# Substitutions in a helical minibinder against a cyanobacterial HEAT repeat protein

The starting design was a 77-residue minibinder that rested two helices against a HEAT repeat domain-containing protein from Cyanophyceae.

Target sequence, possibly a single domain of the protein: MYAISFLSNYQGNQEVISTLTEVAANIAEAPFVRAQALEGIGNKLSHELPENLYQPAVSVVIQGLDDTEAEVRFWSCFAAGALEIKETLPKLQLLAQTDKT

Starting design: MMTRAEEIAEKFYDMLEGGSLTVEEAEEFIEEAIEEFRETSDPEERRLLLILLIYIADFKEELREEEERRRRRRRRR

In silico complex, binder last:
């Protein structure tokens, strides 16, 4: 019972993160939808997830920092800060100088 | 003025308020929300469905943690 329940919860979280990552990566998606996906990643991504799910999510957060739309950049900054992605620190500092707050 | 996304959210909320929602039912809501997300092209509905997915996943985690707390008395080390 426990092993089956644990695997079910774990798989559900993987599907949610996969969906958010796919949406955030899709340029055809409306900016406010991509931004919502990035907010979700910042709120939901866990170091306990496998690297094959964790790394793609981190990659789309980093890419969002260079998005043309301000709301995508804003929520990418939120996610990068919430997840403590150290490699984004120089970019976050740059955005703080050139973007609004 | 109920969209399908709003209908899914309302059903989830009603079951949540009733106190009868199980982990398995939360998984079914996740599946239903993803399925609707794939079918709708309305950006507002897509956004709502993403919000709903996160909320359901958070609630599912709370249910799992509650069950584990009931059983932690056995051993953890």
């Amino acid at each position: 019972m426990y092993a089956i329940s644990f695997l079910s919860n774990y798989q559900g979280n993987q599907e949610v993160i996969s969906t958010l990552t796919e949406v955030a990566a899709n340029i055809a998606e409306a900016p406010f939808v991509r931004a919502q996906a990035l907010e979700g990643i910042g709120n939901k991504l866990s170091h306990e997830l496998p690297e094959n799910l964790y790394q793609p999510a981190v990659s789309v957060v980093i890419q969002g920092l260079d998005d043309t739309e301000a709301e995508v950049r804003f929520w990418s900054c939120f996610a990068a800060g919430a997840l403590e992605i150290k490699e984004t620190l120089p970019k976050l500092q740059l955005l703080a100088q050139t973007d609004k707050t | 003025m109920m969209t399908r996304a709003e209908e899914i959210a309302e059903k989830f909320y009603d079951m949540l308020e009733g106190g009868s929602l199980t982990v398995e039912e939360a998984e079914e809501f996740i599946e239903e929300a993803i399925e609707e997300f794939r079918e709708t092209s309305d950006p507002e509905e897509r956004r709502l469905l993403l919000i709903l997915l996160i909320y359901i996943a958070d609630f599912k985690e709370e249910l799992r943690e509650e069950e584990e707390r009931r059983r932690r008395r056995r051993r953890r080390r």

All structures and binding effects described here were computed rather than measured, and may be mistaken.

The binder's third helix supplied most of the interface. Near its beginning, Arg46 formed a salt bridge with target Glu29, and Arg47 lay against target Phe32 and Gln36. Leu50 and Ile54 covered a largely nonpolar surface, while Asp58 paired with target Lys44. Alongside, Ile30, Ile34 and Phe37 of the second helix met target Val16, Glu15 and Val23, respectively. This design served as the first running best.

## Arg46→His + Leu50→His + Arg64→Gln

The variant with Arg46→His + Leu50→His + Arg64→Gln came out far behind the starting design in the prediction. Arg46 had paired with target Glu29, Leu50 had nestled among target Val23, Gln36 and Ala37, and Arg64 had touched target Asn9. The altered binder could not be placed reliably. Losing a charge pair and putting a polar ring on a nonpolar patch were both plausible costs, but they could not be separated.

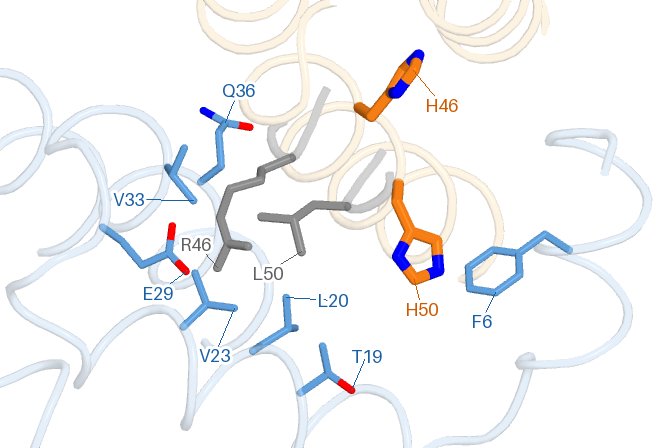
Leu50→His and Arg46→His near target Leu20, Val23, Glu29 and Gln36, with old side chains gray, new ones orange and target residues blue. Here and below, any dashes link polar atoms that lie close in one sampled model; the text goes by what most predictions agree on, which may be fewer bonds.

## Arg46→Ser

With Arg46→Ser alone, the modelled interaction became much weaker. Arginine had both paired with target Glu29 and leaned on target Val33, whereas the variant had no dependable bound arrangement. Serine, short and uncharged, could presumably do neither job.

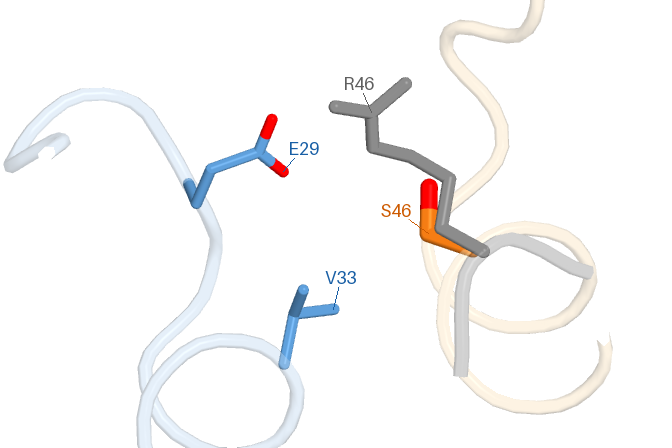
Arg46→Ser beside target Glu29 and Val33.

## Pro43→Leu

Pro43→Leu was expected to hurt binding. At the start of the third helix, proline had fitted against target Ala30 and Phe32; with leucine, the binder's placement became uncertain. The compact ring may have suited both the helix start and the target surface better than a longer, flexible chain.

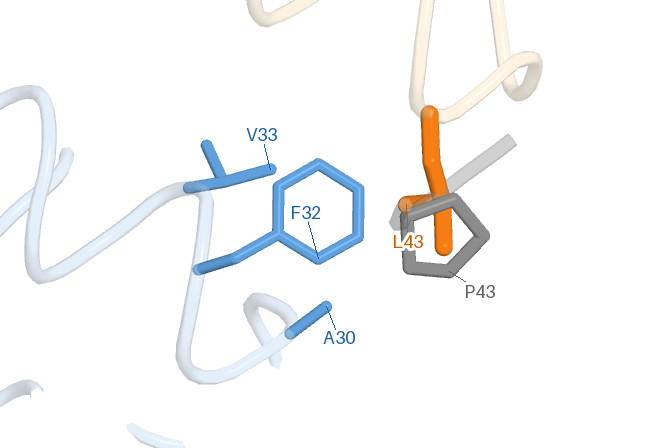
Pro43→Leu near target Ala30, Phe32 and Val33.

## Glu27→Gly

Glu27→Gly left the prediction essentially unchanged and was not kept. This second-helix position gave up its hydrogen bond to target Ser8, and binder Ile30 lost touch with target Val16. Meanwhile, binder Glu61 replaced Lys60 in hydrogen bonding to target Asn9. The bond to Ser8 appeared dispensable, or its loss was offset.

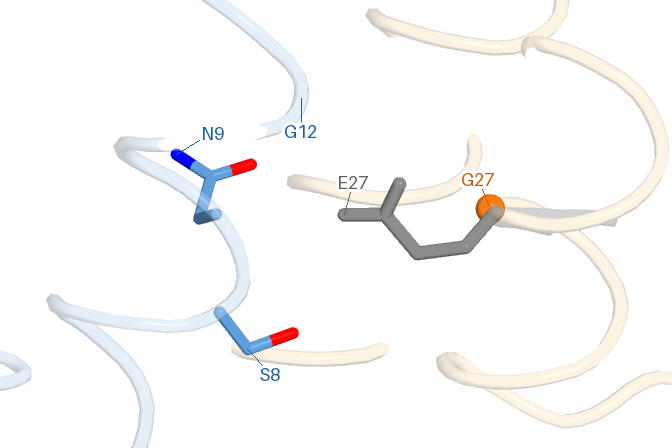
Glu27→Gly with target Ser8, Asn9 and Gly12.

## Ile54→Thr

The Ile54→Thr variant came out ahead in the prediction and became the running best. Midway along the third helix, isoleucine had touched target Leu20, Gly40 and Lys44; threonine kept only Leu20. However, binder Leu50 now reached target Leu20, binder Leu53 reached target Val16, and binder Glu31 no longer sat near the like charge of target Glu15. The smaller side chain may have let its neighbours settle more snugly.

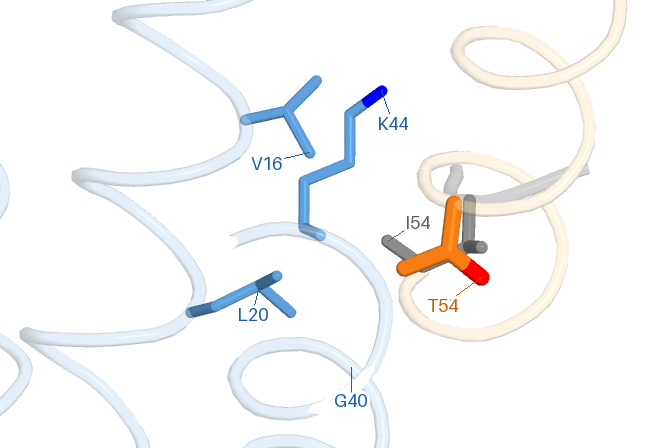
Ile54→Thr among target Val16, Leu20, Gly40 and Lys44.

## Phe37→Lys + Pro43→Asn

Adding Phe37→Lys + Pro43→Asn greatly weakened the modelled interaction. Phe37 had covered target Thr19 and Val23, and Pro43 had met target Phe32. No trustworthy complex emerged for the variant, perhaps because polar groups had replaced nonpolar ones on both helices at once.

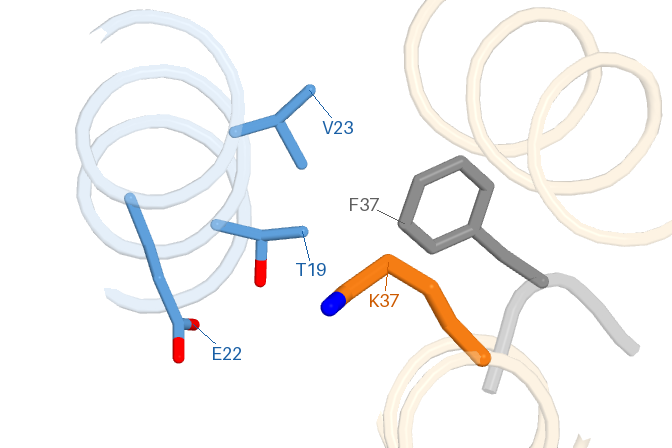
Phe37→Lys near target Thr19, Glu22 and Val23.

## Phe37→Ser

Phe37→Ser finished about level with the running best in the prediction and was not adopted. Serine only grazed target Thr19 and no longer reached Val23. The aromatic ring thus seemed unnecessary, which pointed to the lysine, the loss of proline or their combination as the trouble in the preceding variant.

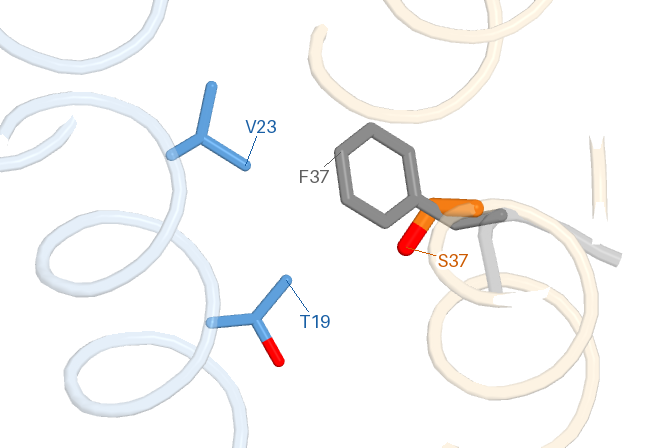
Phe37→Ser opposite target Thr19 and Val23.

## Glu31→Arg + Glu61→Thr

Together, Glu31→Arg + Glu61→Thr strengthened the modelled interaction, and both joined Thr54 in the running best. Glu61 had only brushed target Asn9, whereas threonine hydrogen bonded to target Asn13. Position 31 made no persistent contact before or after, although a positive charge might have better suited nearby target Glu15. Neither substitution could be credited alone, and the gain came despite losing the salt bridge from binder Asp58 to target Lys44.

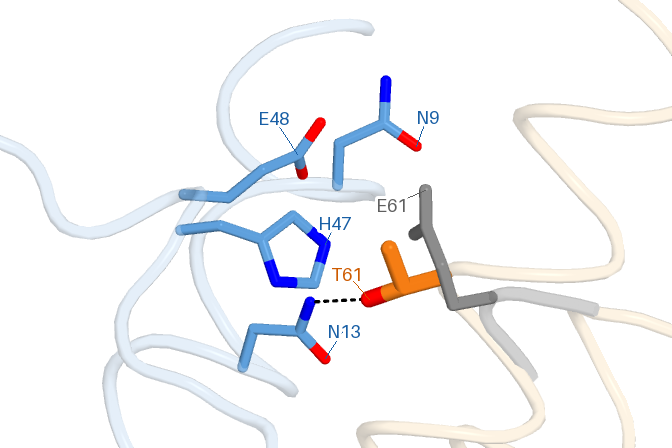
Glu61→Thr with target Asn9, Asn13, His47 and Glu48.

## Asp58→Glu + Arg71→Thr

Asp58→Glu + Arg71→Thr made little predicted difference, so the running best stood. Aspartate had skimmed target Leu45, and glutamate similarly skimmed target Asn43 and Lys44. Position 71 had no lasting partner in either form, so there was apparently little to disturb.

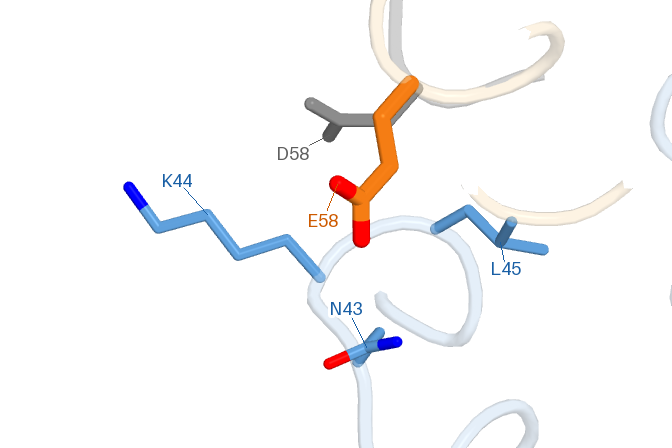
Asp58→Glu beside target Asn43, Lys44 and Leu45.

## Lys60→Arg

The prediction put Lys60→Arg behind the running best. Lysine had hydrogen bonded to target Asn13, while arginine lay against target Gly12 instead. Although the charge was conserved and binder Asp58 regained its salt bridge, losing the Asn13 contact may have mattered more.

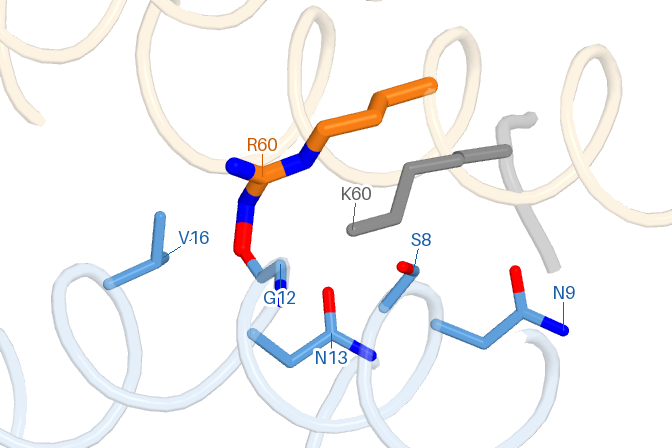
Lys60→Arg near target Asn9, Gly12 and Asn13.

## Arg47→Gln

Arg47→Gln was expected neither to help nor to hurt, and was not retained. Like arginine, glutamine rested on target Phe32 and Gln36 and hydrogen bonded to the latter. Reach and hydrogen bonding seemed sufficient here without a positive charge.

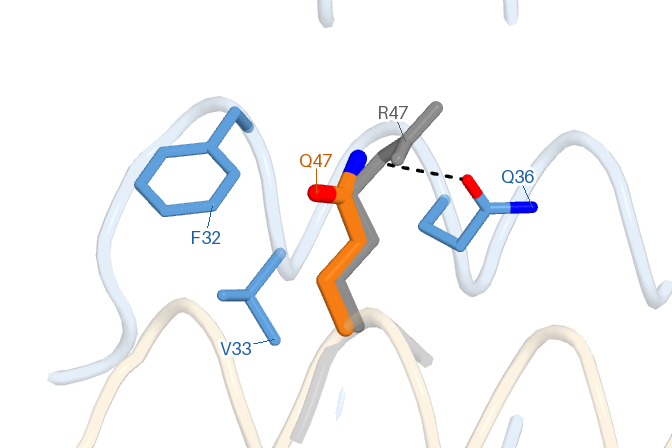
Arg47→Gln against target Phe32, Val33 and Gln36.

## Arg47→Gln + Lys60→Arg

When Arg47→Gln + Lys60→Arg were combined, the modelled interaction grew weaker. Gln47 again preserved the existing contacts, and Arg60 again exchanged target Asn13 for Gly12. Given the single substitutions, position 60 was the likely cause.

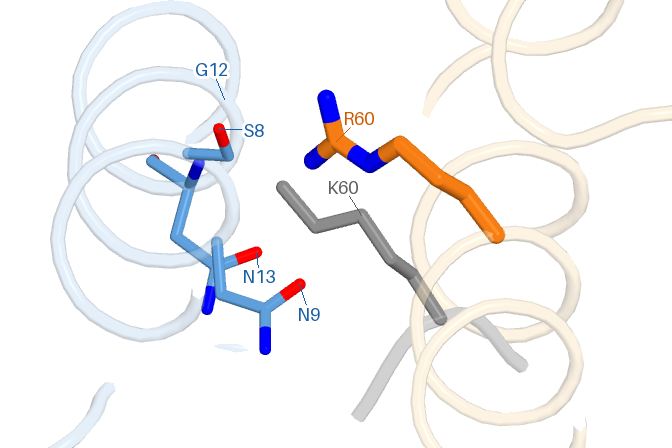
Lys60→Arg in the paired variant, with target Ser8, Asn9, Gly12 and Asn13.

## Glu44→Asp + Asp58→Ile + Lys60→Leu

The variant carrying Glu44→Asp + Asp58→Ile + Lys60→Leu came out far ahead in the prediction, and all three substitutions entered the running best. Ile58 settled against target Asn43, where aspartate had scarcely engaged the target. Leu60 gave up lysine's hydrogen bond but stayed against target Asn13 and also met Tyr10. The shorter Asp44 retained only a glancing contact with target Phe32.

On the second helix, Val23 now touched target Tyr10, and Glu27 hydrogen bonded to the backbone of target Gln11 and Gly12. Replacing charges with nonpolar side chains probably improved the fit and made this surface easier to bury, though no variant isolated their contributions.

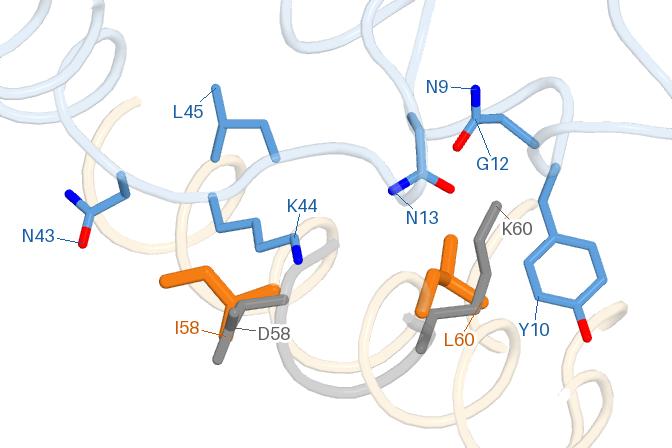
Lys60→Leu and Asp58→Ile with target Tyr10, Asn13, Asn43 and Leu45.

## Arg38→Lys + Leu53→Val

Arg38→Lys + Leu53→Val was expected to hurt severely. Neither residue at position 38 held a stable target contact, and Val53 still touched target Val16, as leucine had. Elsewhere, binder Thr54 lost the contacts it had by then made with target Gly40 and Asn43. Valine, shorter and less suited to helices, may have shifted the binder, but the direct contacts did not explain so large a loss.

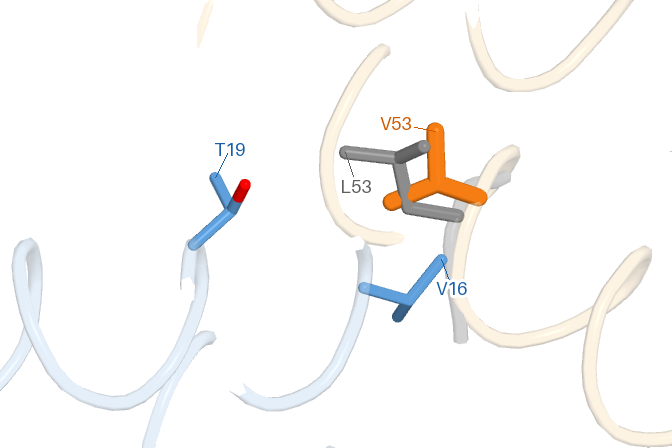
Leu53→Val next to target Val16 and Thr19.

## Arg64→Ser

Arg64→Ser weakened the modelled interaction. In the running best, this third-helix arginine hydrogen bonded to the backbone of target Leu7 and Ser8 and lay against Ser8, Tyr10 and His47. Serine, apparently too short, kept none of these contacts. Binder Thr61 also lost its contact with target Lys44 and its bond to the Ser46 backbone.

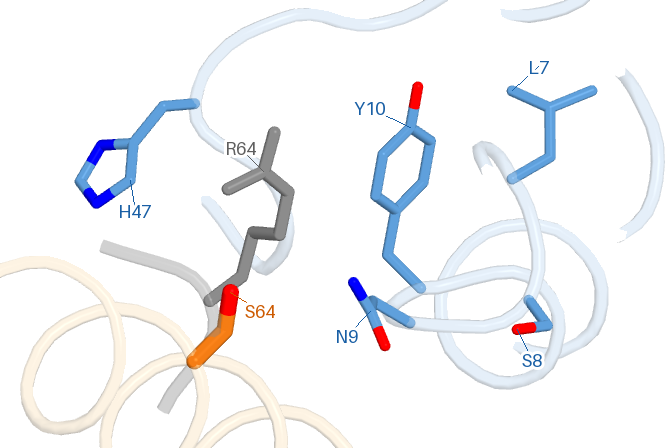
Arg64→Ser among target Leu7, Ser8, Tyr10 and His47.

## Arg64→Ala

The Arg64→Ala variant also fell behind in the prediction. Alanine hardly reached target Leu7, and the same Thr61 contacts disappeared. Because alanine favors helices, the loss shared with serine more likely reflected arginine's missing reach and hydrogen bonds than a destabilized helix.

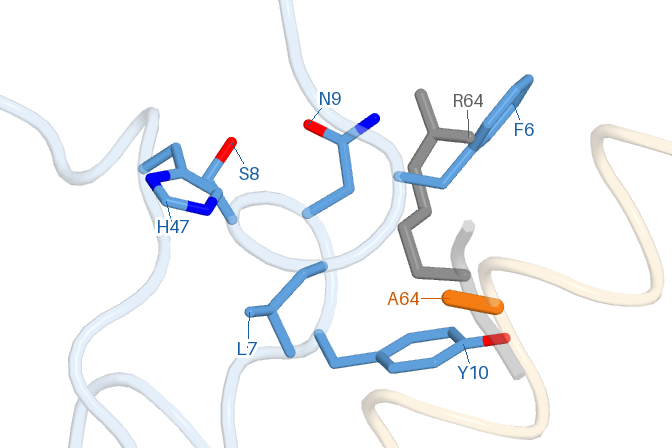
Arg64→Ala near target Leu7, Ser8, Tyr10 and His47.

## Val23→Leu + Glu27→His + Ile58→Tyr

With Val23→Leu + Glu27→His + Ile58→Tyr, the design came out far behind in the prediction. Position 23 moved from target Tyr10 to Asn9, and His27 bonded to the backbone of target Ser8 and Gly12 instead of Gln11 and Gly12. Tyr58 found no steady partner in place of target Asn43, and binder Leu60 lost target Tyr10. Added bulk may have disturbed the fit, though no single substitution could be blamed.

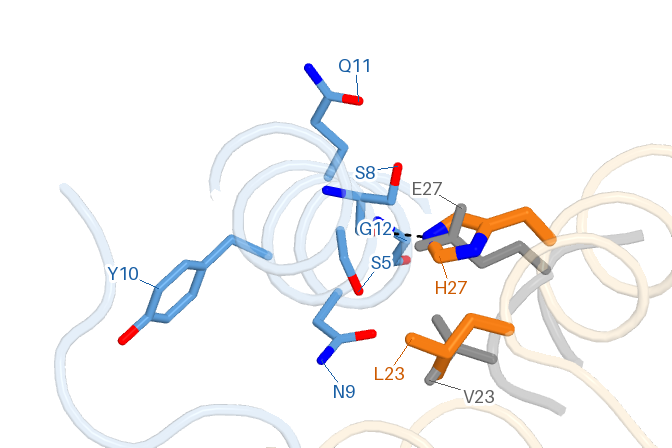
Glu27→His and Val23→Leu with target Ser8, Asn9, Tyr10, Gln11 and Gly12.

## The resulting design and the target's preferences

The best design overall carried Glu31→Arg + Glu44→Asp + Ile54→Thr + Asp58→Ile + Lys60→Leu + Glu61→Thr. It came out far ahead of the start in the prediction, with a confidently modelled interface.

Final design: MMTRAEEIAEKFYDMLEGGSLTVEEAEEFIREAIEEFRETSDPDERRLLLILLTYIAIFLTELREEEERRRRRRRRR

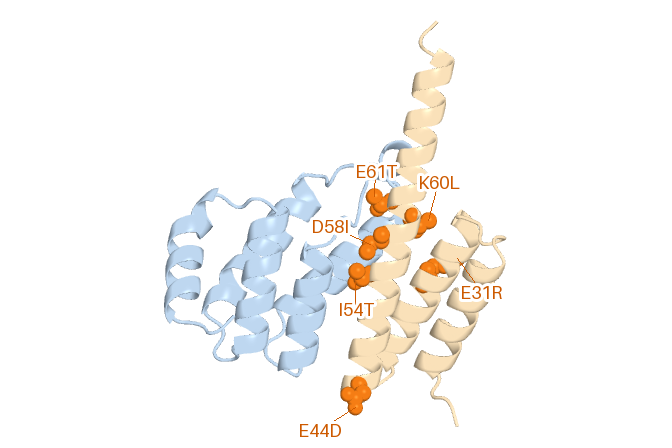
The final complex, with the target pale blue, the binder pale orange and side chains that differ from the start as orange spheres.

The predictions favored a third helix held at both ends of its contact surface. At one end, binder Pro43 met target Phe32 and Arg46 paired with target Glu29. At the other, binder Arg64 reached the backbone of target Leu7 and Ser8. Between them, Leu50 and Leu53 covered target Val16, Leu20 and Val23, and threonine suited position 54 better than isoleucine. Nonpolar Ile58 and Leu60, facing target Asn43 and Tyr10, and the hydrogen bond from Thr61 to target Asn13 were also favored, though only as parts of combined substitutions.

The binder tolerated glutamine at 47 and, in earlier designs, serine at 37 or glycine at 27. The predictions argued against short side chains at 46 or 64, leucine at 43 and arginine at 60, as well as added bulk at 23, 27 and 58 together. Chemical similarity offered no guarantee: the conservative pair Arg38→Lys + Leu53→Val was predicted to be very costly.